The target is a DUF493 domain-containing protein from Calditrichota bacterium.

Target sequence: MNKKIEDAKIEYPCTWDYKVIGSNYKNVENAIKSILSEKKYTSKKSNMSSKGTYVSVSVSLVVENEDIRNKIFNDLKQHENIKMVL

Starting nanobody, numbered sequentially along the chain: QVQLVESVGGLVQPGDSLRLSCAASGPTSSIQITAWFRQVPGKEREFVSHIFREGFTDYADSVEGRFTISRDSAKRTVYLQMNTLAPEDTAAYYCAASRRGPGRFYSPGFYDSWGQGTLVTVSS

The predicted pose of the binder on its target:
């Protein structure tokens, strides 16, 4: 099904998770730090199931509203050192 | 609709290993994330591990280094290898799947499909 799916109503503030993928941990972690700046967040290196392709960092933080949630997603997605955000 | 069936758990001794499997049926090509959660009675379901369609994995701090999640796509099965089991690992273990990639993937509420749960008891 690729038709529009209405999300369940999300109550803010809430914790949101991002899986951030790039070519090396240092560059990905620096990008996360730059984008999230003074926000309180947790991050954790994720494992890879296949060798030598990409690295992954999981990021969690409380987001105050949908606009902030989407801005963080877009900022991460557009950063030169980030290949993908899941 | 996706259906998930966990293997039978068990009663083991501290230090033992146990492997759980989660067999998926139905429209399994839509699954983006498969996860394991666990629950001790009276507590909320706790994230244990997940594997993304792309192969990225993560673990709760309490199990990292001891547990390994893996997938056999030909069998439509995700596994949780649990090594060096301790009494604090005693819980009902649940397999869950989500058709969405982005979201609150450490939260149980993110997941669309759930197995029935299987009990793992590590004697003290």
């Amino acid at each position: 099904m690729n038709k529009k799916i209405e999300d369940a109503k999300i109550e803010y503030p809430c914790t949101w998770d991002y899986k951030v993928i790039g070519s090396n941990y240092k560059n990905v972690e620096n990008a996360i730090k730059s984008i999230l700046s003074e926000k309180k967040y947790t991050s954790k290196k994720s494992n890879m199931s296949s060798k030598g392709t990409y690295v992954s960092v999981s990021v969690s933080l409380v987001v105050e509203n949908e606009d902030i949630r989407n801005k963080i997603f877009n900022d991460l997605k557009q950063h030169e050192n980030i290949k993908m955000v899941l | 609709q996706v259906q998930l069936v966990e293997s039978v758990g068990g009663l083991v001794q501290p230090g033992d290993s146990l492997r759980l499997s989660c067999a998926a049926s139905g429209p399994t090509s839509s699954i983006q994330i498969t996860a394991w959660f666990r629950q001790v009675p009276g507590k909320e379901r706790e994230f244990v591990s997940h594997i993304f369609r792309e192969g990225f994995t993560d673990y709760a701090d309490s199990v990292e280094g001891r547990f390994t999640i893996s997938r056999d796509s030909a069998k439509r099965t995700v596994y949780l290898q649990m090594n060096t089991l301790a009494p604090e690992d005693t819980a009902a273990y649940y397999c869950a799947a989500s058709r969405r990639g982005p979201g609150r993937f450490y939260s149980p509420g993110f997941y669309d499909s759930w197995g029935q749960g299987t009990l793992v008891t590590v004697s003290s």

All structures and binding changes described here are computational predictions, not measurements.

## Trial 1

The changes are D58F in CDR2 and G101A in CDR3. Binder D58 forms a salt bridge with target K44 and a hydrogen bond to S58, while G101 makes no steady contact. Against the target, the variant is predicted to perform worse than the baseline, here the starting design, which is retained.

F58 lies against target K19, S46, M48 and L86, and A101 remains unengaged. The pose shifts, and binder H50 loses its hydrogen bond to K19. A phenyl ring probably substitutes poorly for a carboxylate among these lysines and serines.

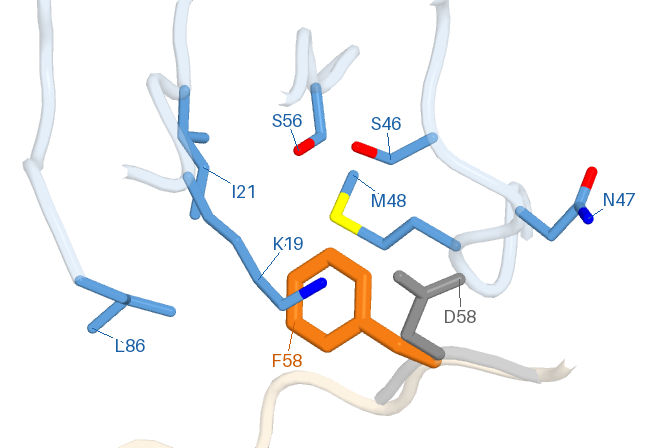
D58F near target K19, S46, M48 and L86, with the old binder laid onto the new pose (old side chain gray, new one orange, target residues blue). Dashes in these pictures mark polar contacts in a single prediction; some don't hold up in repeat predictions, and the text doesn't count them.

## Trial 2

F105G and Y106N replace adjacent CDR3 aromatics. Both original residues hydrogen-bond through their backbones to target D17 and pack against it. F105 also contacts Y18 and K19, and Y106 hydrogen-bonds to S58. Predicted binding is severely impaired, and the baseline stands.

No reliable pose emerges. The rings may both cover the target's strands and hold the backbone against D17, although their separate contributions are unresolved.

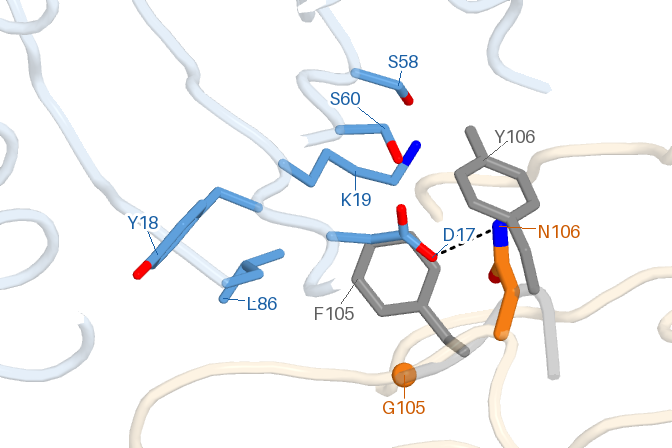
F105G and Y106N near target D17, Y18, K19 and S58.

## Trial 3

F52Y in CDR2 is combined with G101T and P102Y in CDR3. Binder F52 rests on target K19 and L86, G101 has no steady partner, and P102 only grazes L86. The variant is predicted to be strongly affinity-enhancing and becomes the baseline.

Y52 keeps the same partners, and T101 meets L86, the target's C-terminal residue. Y102 reaches I5, W16, Y18 and the helix residues R69 and F73, hydrogen-bonding to R69. Elsewhere, binder D58 loses its salt bridge to K44. Tyrosine plausibly suits this aromatic patch with an arginine beside it, but the gain belongs to the changes as a set.

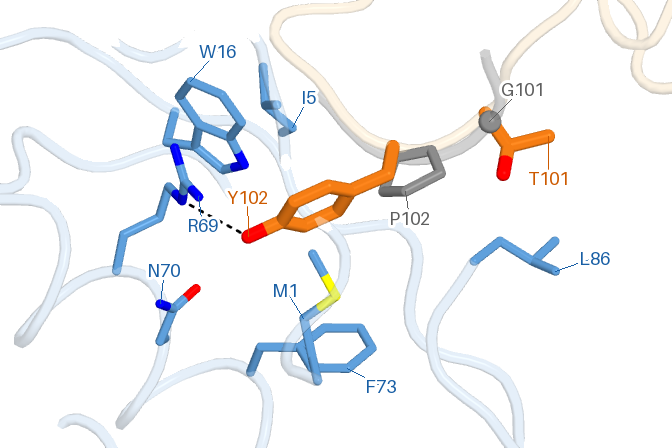
G101T and P102Y near target W16, R69, F73 and L86.

## Trial 4

Y52F and T101G restore starting residues, and Y102R introduces a positive charge. In the baseline, Y52 contacts target K19 and L86, T101 contacts L86, and Y102 occupies the aromatic patch by R69. With these changes, affinity is expected to decrease sharply, so none is kept.

F52 retains its partners, but G101 hardly reaches L86. R102 contacts only F73 and L86, giving up I5, W16, Y18 and R69. Arginine probably fits poorly near the like-charged R69, though the reversions may also contribute.

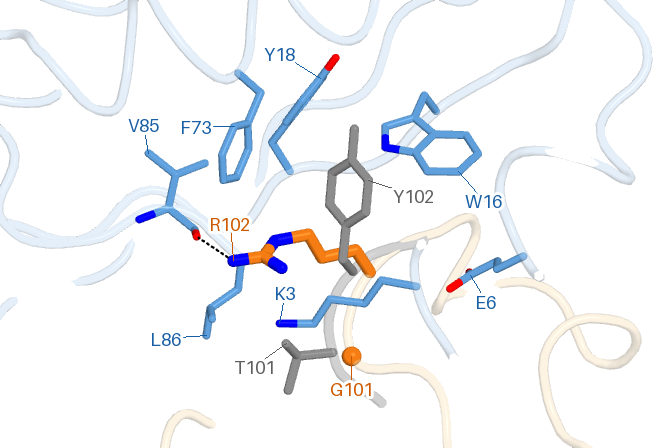
T101G and Y102R near target W16, Y18, F73 and L86.

## Trial 5

The changes are Q32R in CDR1 and F56Y in CDR2. Binder Q32 has no steady contact, whereas F56 lies on target I21, M48, Y54, V55, S56 and L86. The prediction is a tighter binder than the baseline, and both changes are carried forward.

R32 just brushes L86. Y56 keeps I21, M48, S56 and L86 but no longer contacts Y54 or V55. An aromatic ring remains on a largely hydrophobic surface, yet the contacts do not explain the gain.

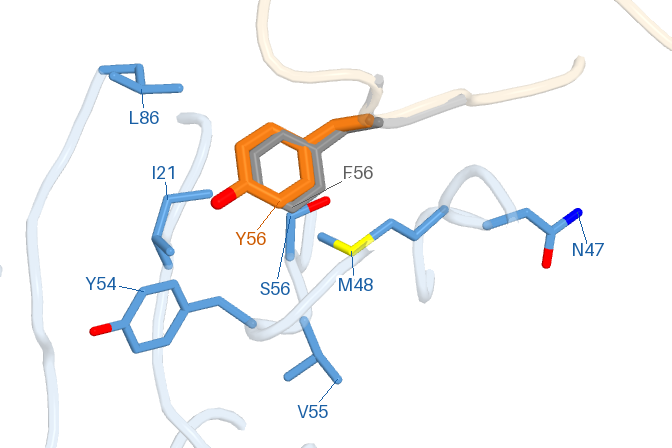
F56Y near target I21, M48, S56 and L86.

## Trial 6

D58E and Y59H alter neighboring CDR2 positions. Binder D58 now forms a salt bridge with target K19 and hydrogen-bonds to S58, while the Y59 backbone hydrogen-bonds to K44. Given these changes, the binder is predicted to bind about as well as before, and the baseline is kept.

E58 preserves the aspartate's interactions, adding contact with K44 and a hydrogen bond to S46. H59 keeps the backbone bond. The site appears to accept either acid, and the bond from position 59 seems not to require tyrosine.

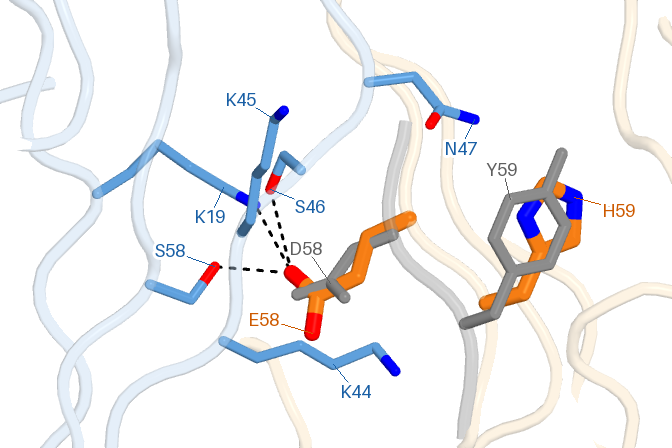
D58E and Y59H near target K19, K44, S46 and S58.

## Trial 7

D58E is now paired with Y102G. Binder D58 engages target K19 and S58, and Y102 contacts W16, Y18, F73 and R69, hydrogen-bonding to the arginine. Against the target, the variant is predicted to perform worse than the baseline and is dropped.

E58 makes the same contacts as in trial 6, while G102 only skims W16 and L86. Since glutamate was tolerated in that trial, vacating the aromatic patch is the likelier cause.

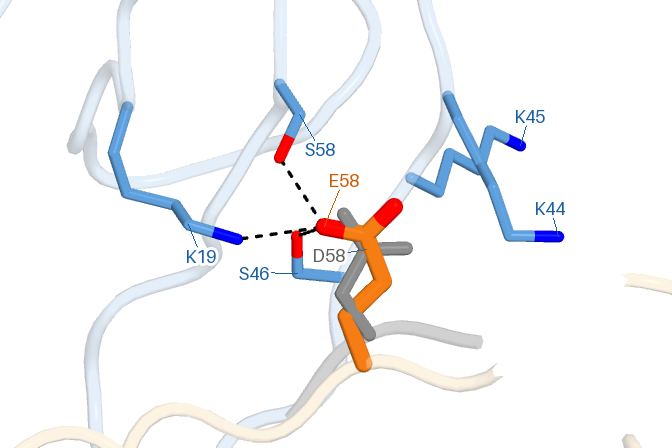
D58E near target K19, K44, S46 and S58.

## Trial 8

Y52F and G55I both lie in CDR2. Binder Y52 rests on target K19 and L86, and G55 makes a backbone-to-backbone hydrogen bond with S49 in a target loop. Modelled binding is greatly impaired, leaving the baseline in place.

The variant cannot be placed with confidence. Phenylalanine at 52 was compatible with a defined pose in earlier designs, which casts suspicion on G55I. Glycine may permit a backbone turn that branched isoleucine resists.

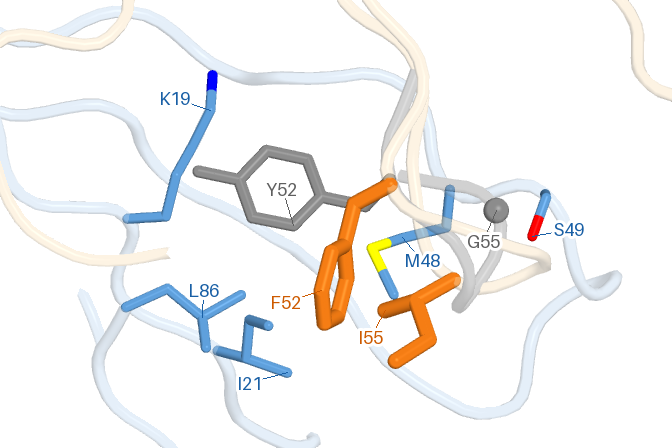
Y52F and G55I near target K19, M48, S49 and L86.

## Trial 9

The changes are Y52R and Y106V. Binder Y52 contacts target K19 and L86, while Y106 packs against and hydrogen-bonds to D17 and S58. The variant is predicted to be strongly affinity-lowering and is not retained.

No dependable pose is obtained. Arginine would put a positive charge beside K19, and valine would cover less of the target's strands than tyrosine. Either could account for the loss.

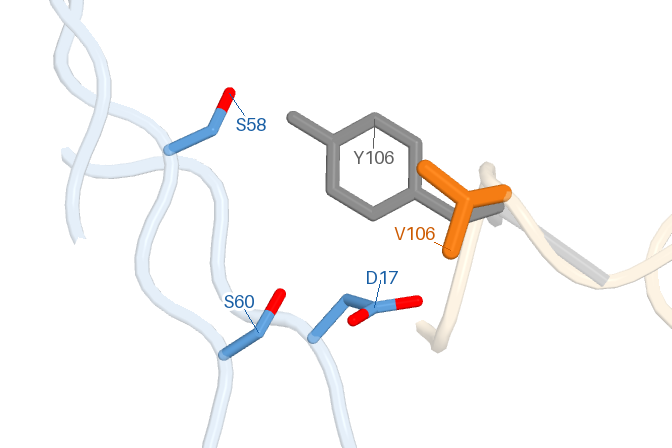
Y106V near target D17, S58 and S60, with the variant laid onto the earlier design's pose.

## Trial 10

Y56T in CDR2 accompanies R104K in CDR3. Binder Y56 lies on target I21, M48, S56 and L86, and R104 lies against W16. With this pair, affinity is expected to fall steeply, and the baseline stands.

The placement of the binder is uncertain. Threonine is probably too small to span the surface that phenylalanine or tyrosine covers. Lysine preserves the charge at 104 but lacks arginine's flat guanidinium group, which can stack on tryptophan.

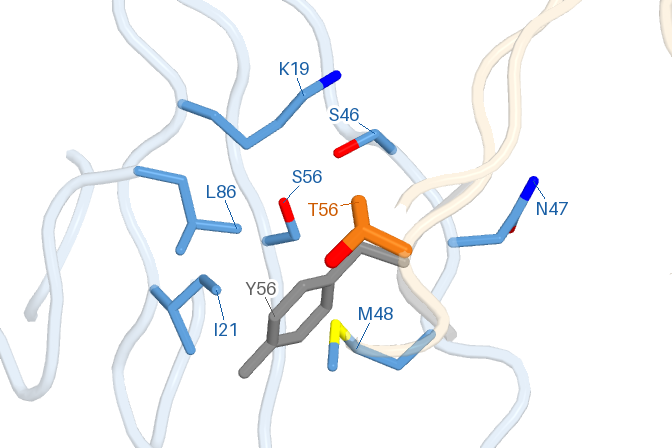
Y56T near target I21, M48, S56 and L86.

## Trial 11

D58L is combined with G109Y in CDR3. Binder D58 pairs with target K19 and hydrogen-bonds to S58, while G109 makes no steady contact. The prediction is a much looser binder than the baseline, so both changes are discarded.

No convincing pose results. Like phenylalanine in trial 1, leucine can form neither a salt bridge nor a side-chain hydrogen bond, which suggests that this polar site prefers an acid. The bulky Y109 could also disturb CDR3.

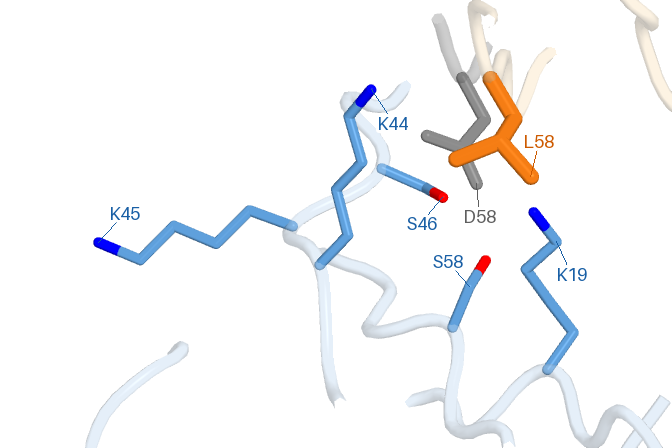
D58L near target K19, K44, S46 and S58.

## Trial 12

Y52M, G55V and Y106V are introduced together. Binder Y52 contacts target K19 and L86, G55 bonds to the S49 backbone, and Y106 engages D17 and S58. Given these changes, the binder is predicted to bind far worse, and none is kept.

The pose is again unresolved. The variant removes aromatic rings from both loops and puts a branched residue at 55, so no single cause can be assigned.

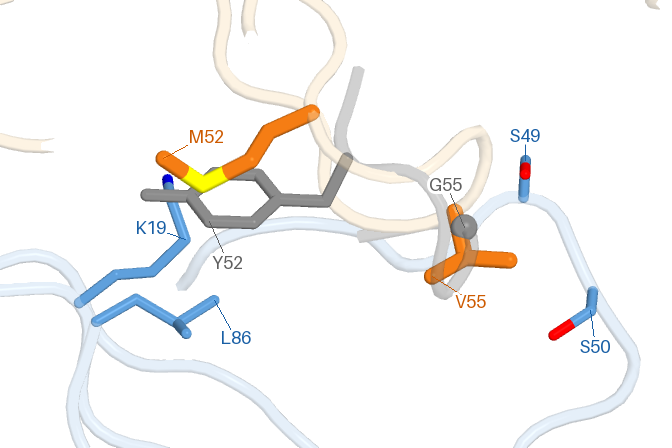
Y52M and G55V near target K19, S49 and L86.

## Trial 13

The changes are T57I in CDR2 and G109D in CDR3. Binder T57 hydrogen-bonds to the backbone of target N47 through both its backbone and its side chain, while G109 has no steady partner. Against the target, the variant is predicted to perform better than the baseline and replaces it.

I57 keeps the backbone bond and packs against N47 and S49. Binder D58 gains a hydrogen bond to S46, while Y106 loses its bond to target S58. Added packing along the target loop may outweigh the lost threonine hydroxyl. D109 makes no steady contact, but an indirect contribution remains possible.

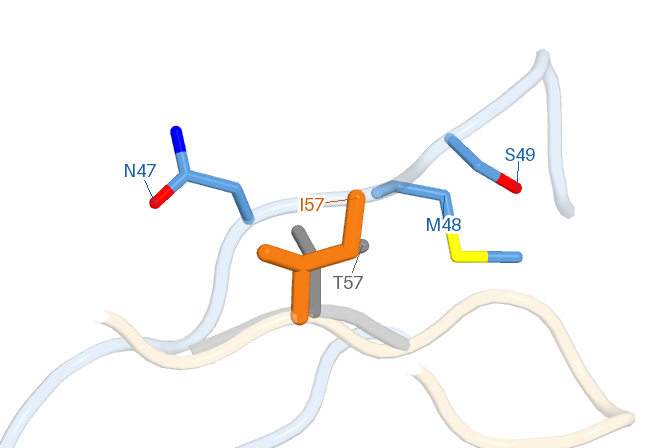
T57I near target N47, M48 and S49.

## Trial 14

G55H is paired with D109M. Binder G55 bonds to the backbone of target S49, and D109 has no steady contact. Computed binding is severely impaired, and the baseline is retained.

No reliable pose is found. Histidine is not branched near the backbone as isoleucine and valine are, so position 55 may disfavor side chains more generally. An effect of D109M on the shape of CDR3 cannot be excluded.

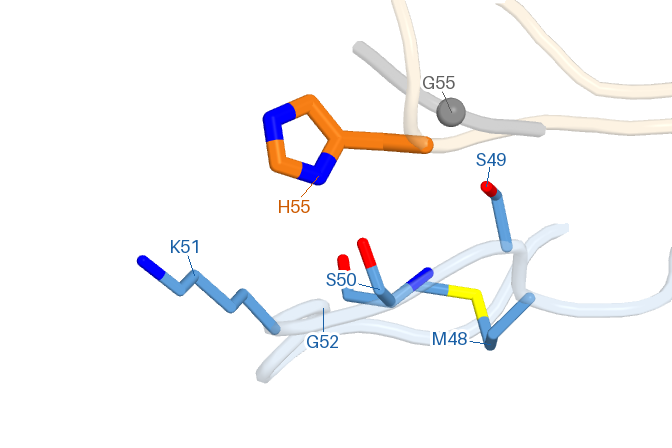
G55H near target M48, S49 and S50.

## Trial 15

G55N accompanies R99V in CDR3. Binder G55 makes its backbone bond to target S49, whereas R99 has no steady partner. The variant is predicted to be strongly affinity-lowering and is set aside.

N55 rests against S49, but the backbone hydrogen bond is gone. V99 remains unengaged, and binder Y106 regains its bond to target S58. Even asparagine, often a workable substitute for glycine in turns, may distort this loop, although R99V could act indirectly.

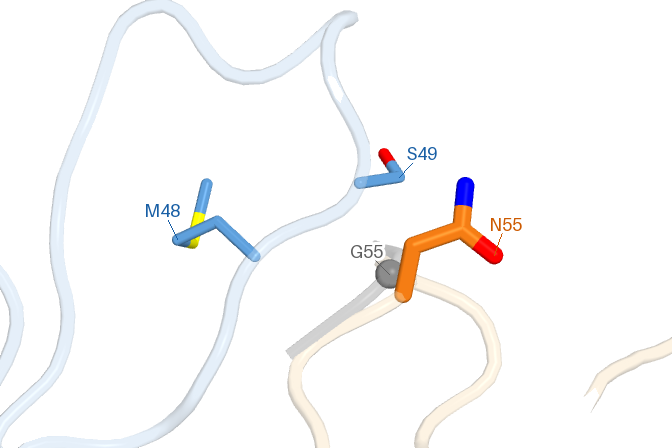
G55N near target M48 and S49.

## Trial 16

Y52D and Y102R replace tyrosines with charged residues. Binder Y52 contacts target K19 and L86, while Y102 packs against W16, Y18 and F73 and hydrogen-bonds to R69. With these changes, affinity is expected to drop sharply, so the baseline stands.

D52 hardly reaches its former partners and forms no salt bridge with K19. R102 retains only F73, and binder T101 loses L86. Binder G103 gains a backbone bond to D17, but this apparently cannot offset the lost aromatic packing.

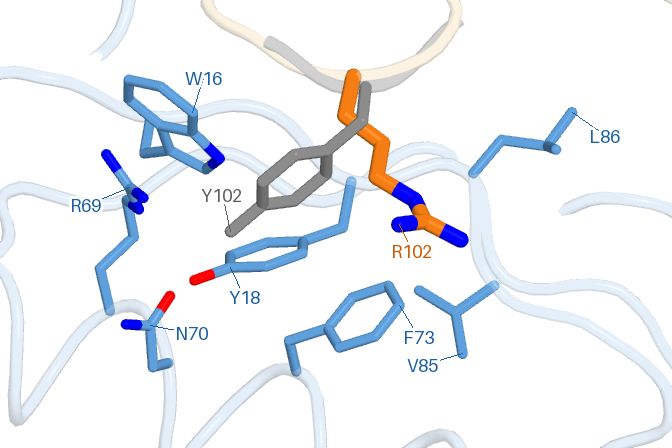
Y102R near target W16, Y18, R69 and F73.

## Trial 17

Y102F and G103A alter adjacent CDR3 residues. Binder Y102 sits in the aromatic patch, bonded to target R69, and G103 lightly touches W16 and D17. The prediction is a far looser binder than the baseline, and neither change is kept.

A103 packs against W16, but F102 has no steady contact. The tyrosine hydroxyl may anchor the ring in place, or the added methyl at 103 may reshape the loop.

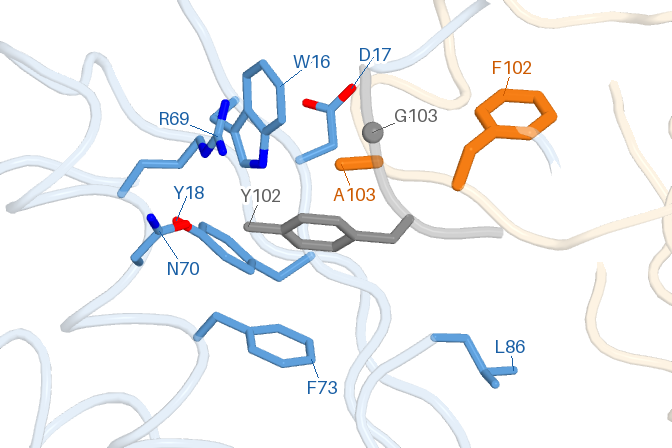
Y102F and G103A near target W16, D17, R69 and F73.

## Trial 18

I51R, G55K and I57M all lie in CDR2. Binder I51 grazes target S49, G55 bonds to its backbone, and I57 bonds to the N47 backbone while contacting N47 and S49. Given these changes, the binder is predicted to bind much worse, and the baseline is retained.

R51 still only grazes S49. K55 and M57 keep their backbone bonds and add contact with M48, but binder Y56 and T101 both lose L86. The loop may sit differently, and keeping the S49 bond is evidently not sufficient. No one change is isolated.

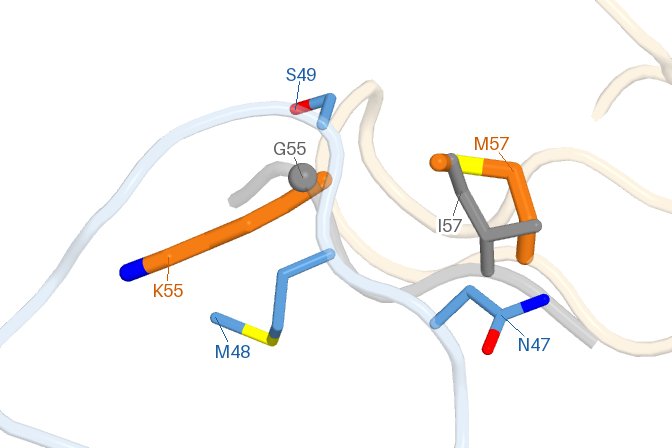
G55K and I57M near target N47, M48 and S49.

## Trial 19

Y102F is now combined with Y111T in CDR3. Binder Y102 contacts target W16, Y18 and F73 and hydrogen-bonds to R69, while Y111 has no steady partner. Against the target, the variant is predicted to perform far worse than the baseline and is dropped.

F102 contacts only W16, and T111 remains unengaged. Together with trial 17, this suggests that the hydroxyl helps seat the ring. However, removing the whole side chain in trial 7 cost less against an earlier baseline, so the accompanying changes may matter too.

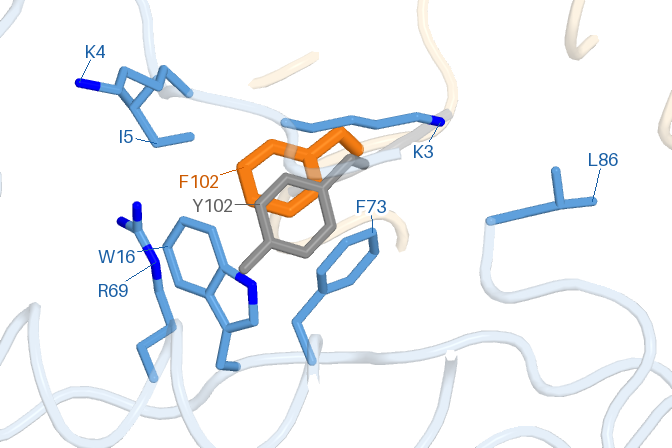
Y102F near target W16, R69, F73 and L86.

## Final design

The best design is the trial 13 variant, which carries Q32R, F52Y, F56Y, T57I, G101T, P102Y and G109D. Its interface is modelled with confidence, and it is predicted to bind far better than the starting nanobody.

Final sequence: QVQLVESVGGLVQPGDSLRLSCAASGPTSSIRITAWFRQVPGKEREFVSHIYREGYIDYADSVEGRFTISRDSAKRTVYLQMNTLAPEDTAAYYCAASRRTYGRFYSPDFYDSWGQGTLVTVSS

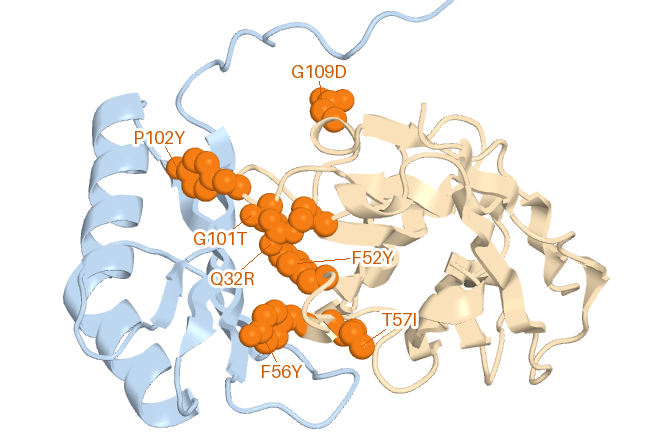
The final complex, with the target pale blue, the binder pale orange and side chains that differ from the start as orange spheres.

## What the predictions favor

Every trial combines changes, so preferences at individual positions are inferences. In CDR3, the predictions favor tyrosine at 102, with its ring against target W16, Y18 and F73 and a hydrogen bond to R69. Binder T101 contacts L86, and R104 lies on W16 and bonds to the T15 backbone. Aromatics at 105 and 106 cover the target's strands while their backbones bond to D17.

In CDR2, the predictions favor aromatics at 52, against target K19 and L86, and at 56, over I21, M48 and L86. Glycine at 55 and isoleucine at 57 bond to the backbone of the target loop at S49 and N47. Position 58 suits an acid that can pair with K19 and hydrogen-bond to S46 and S58. Binder H50 also bonds to K19, while the Y59 backbone and the framework acids D61 and E64 engage K44, although H50, D61 and E64 are never varied.

The predictions argue against any tested side chain at 55, hydrophobic residues at 58, nonaromatic residues at 52, 56, 105 or 106, and phenylalanine, arginine or glycine in place of Y102.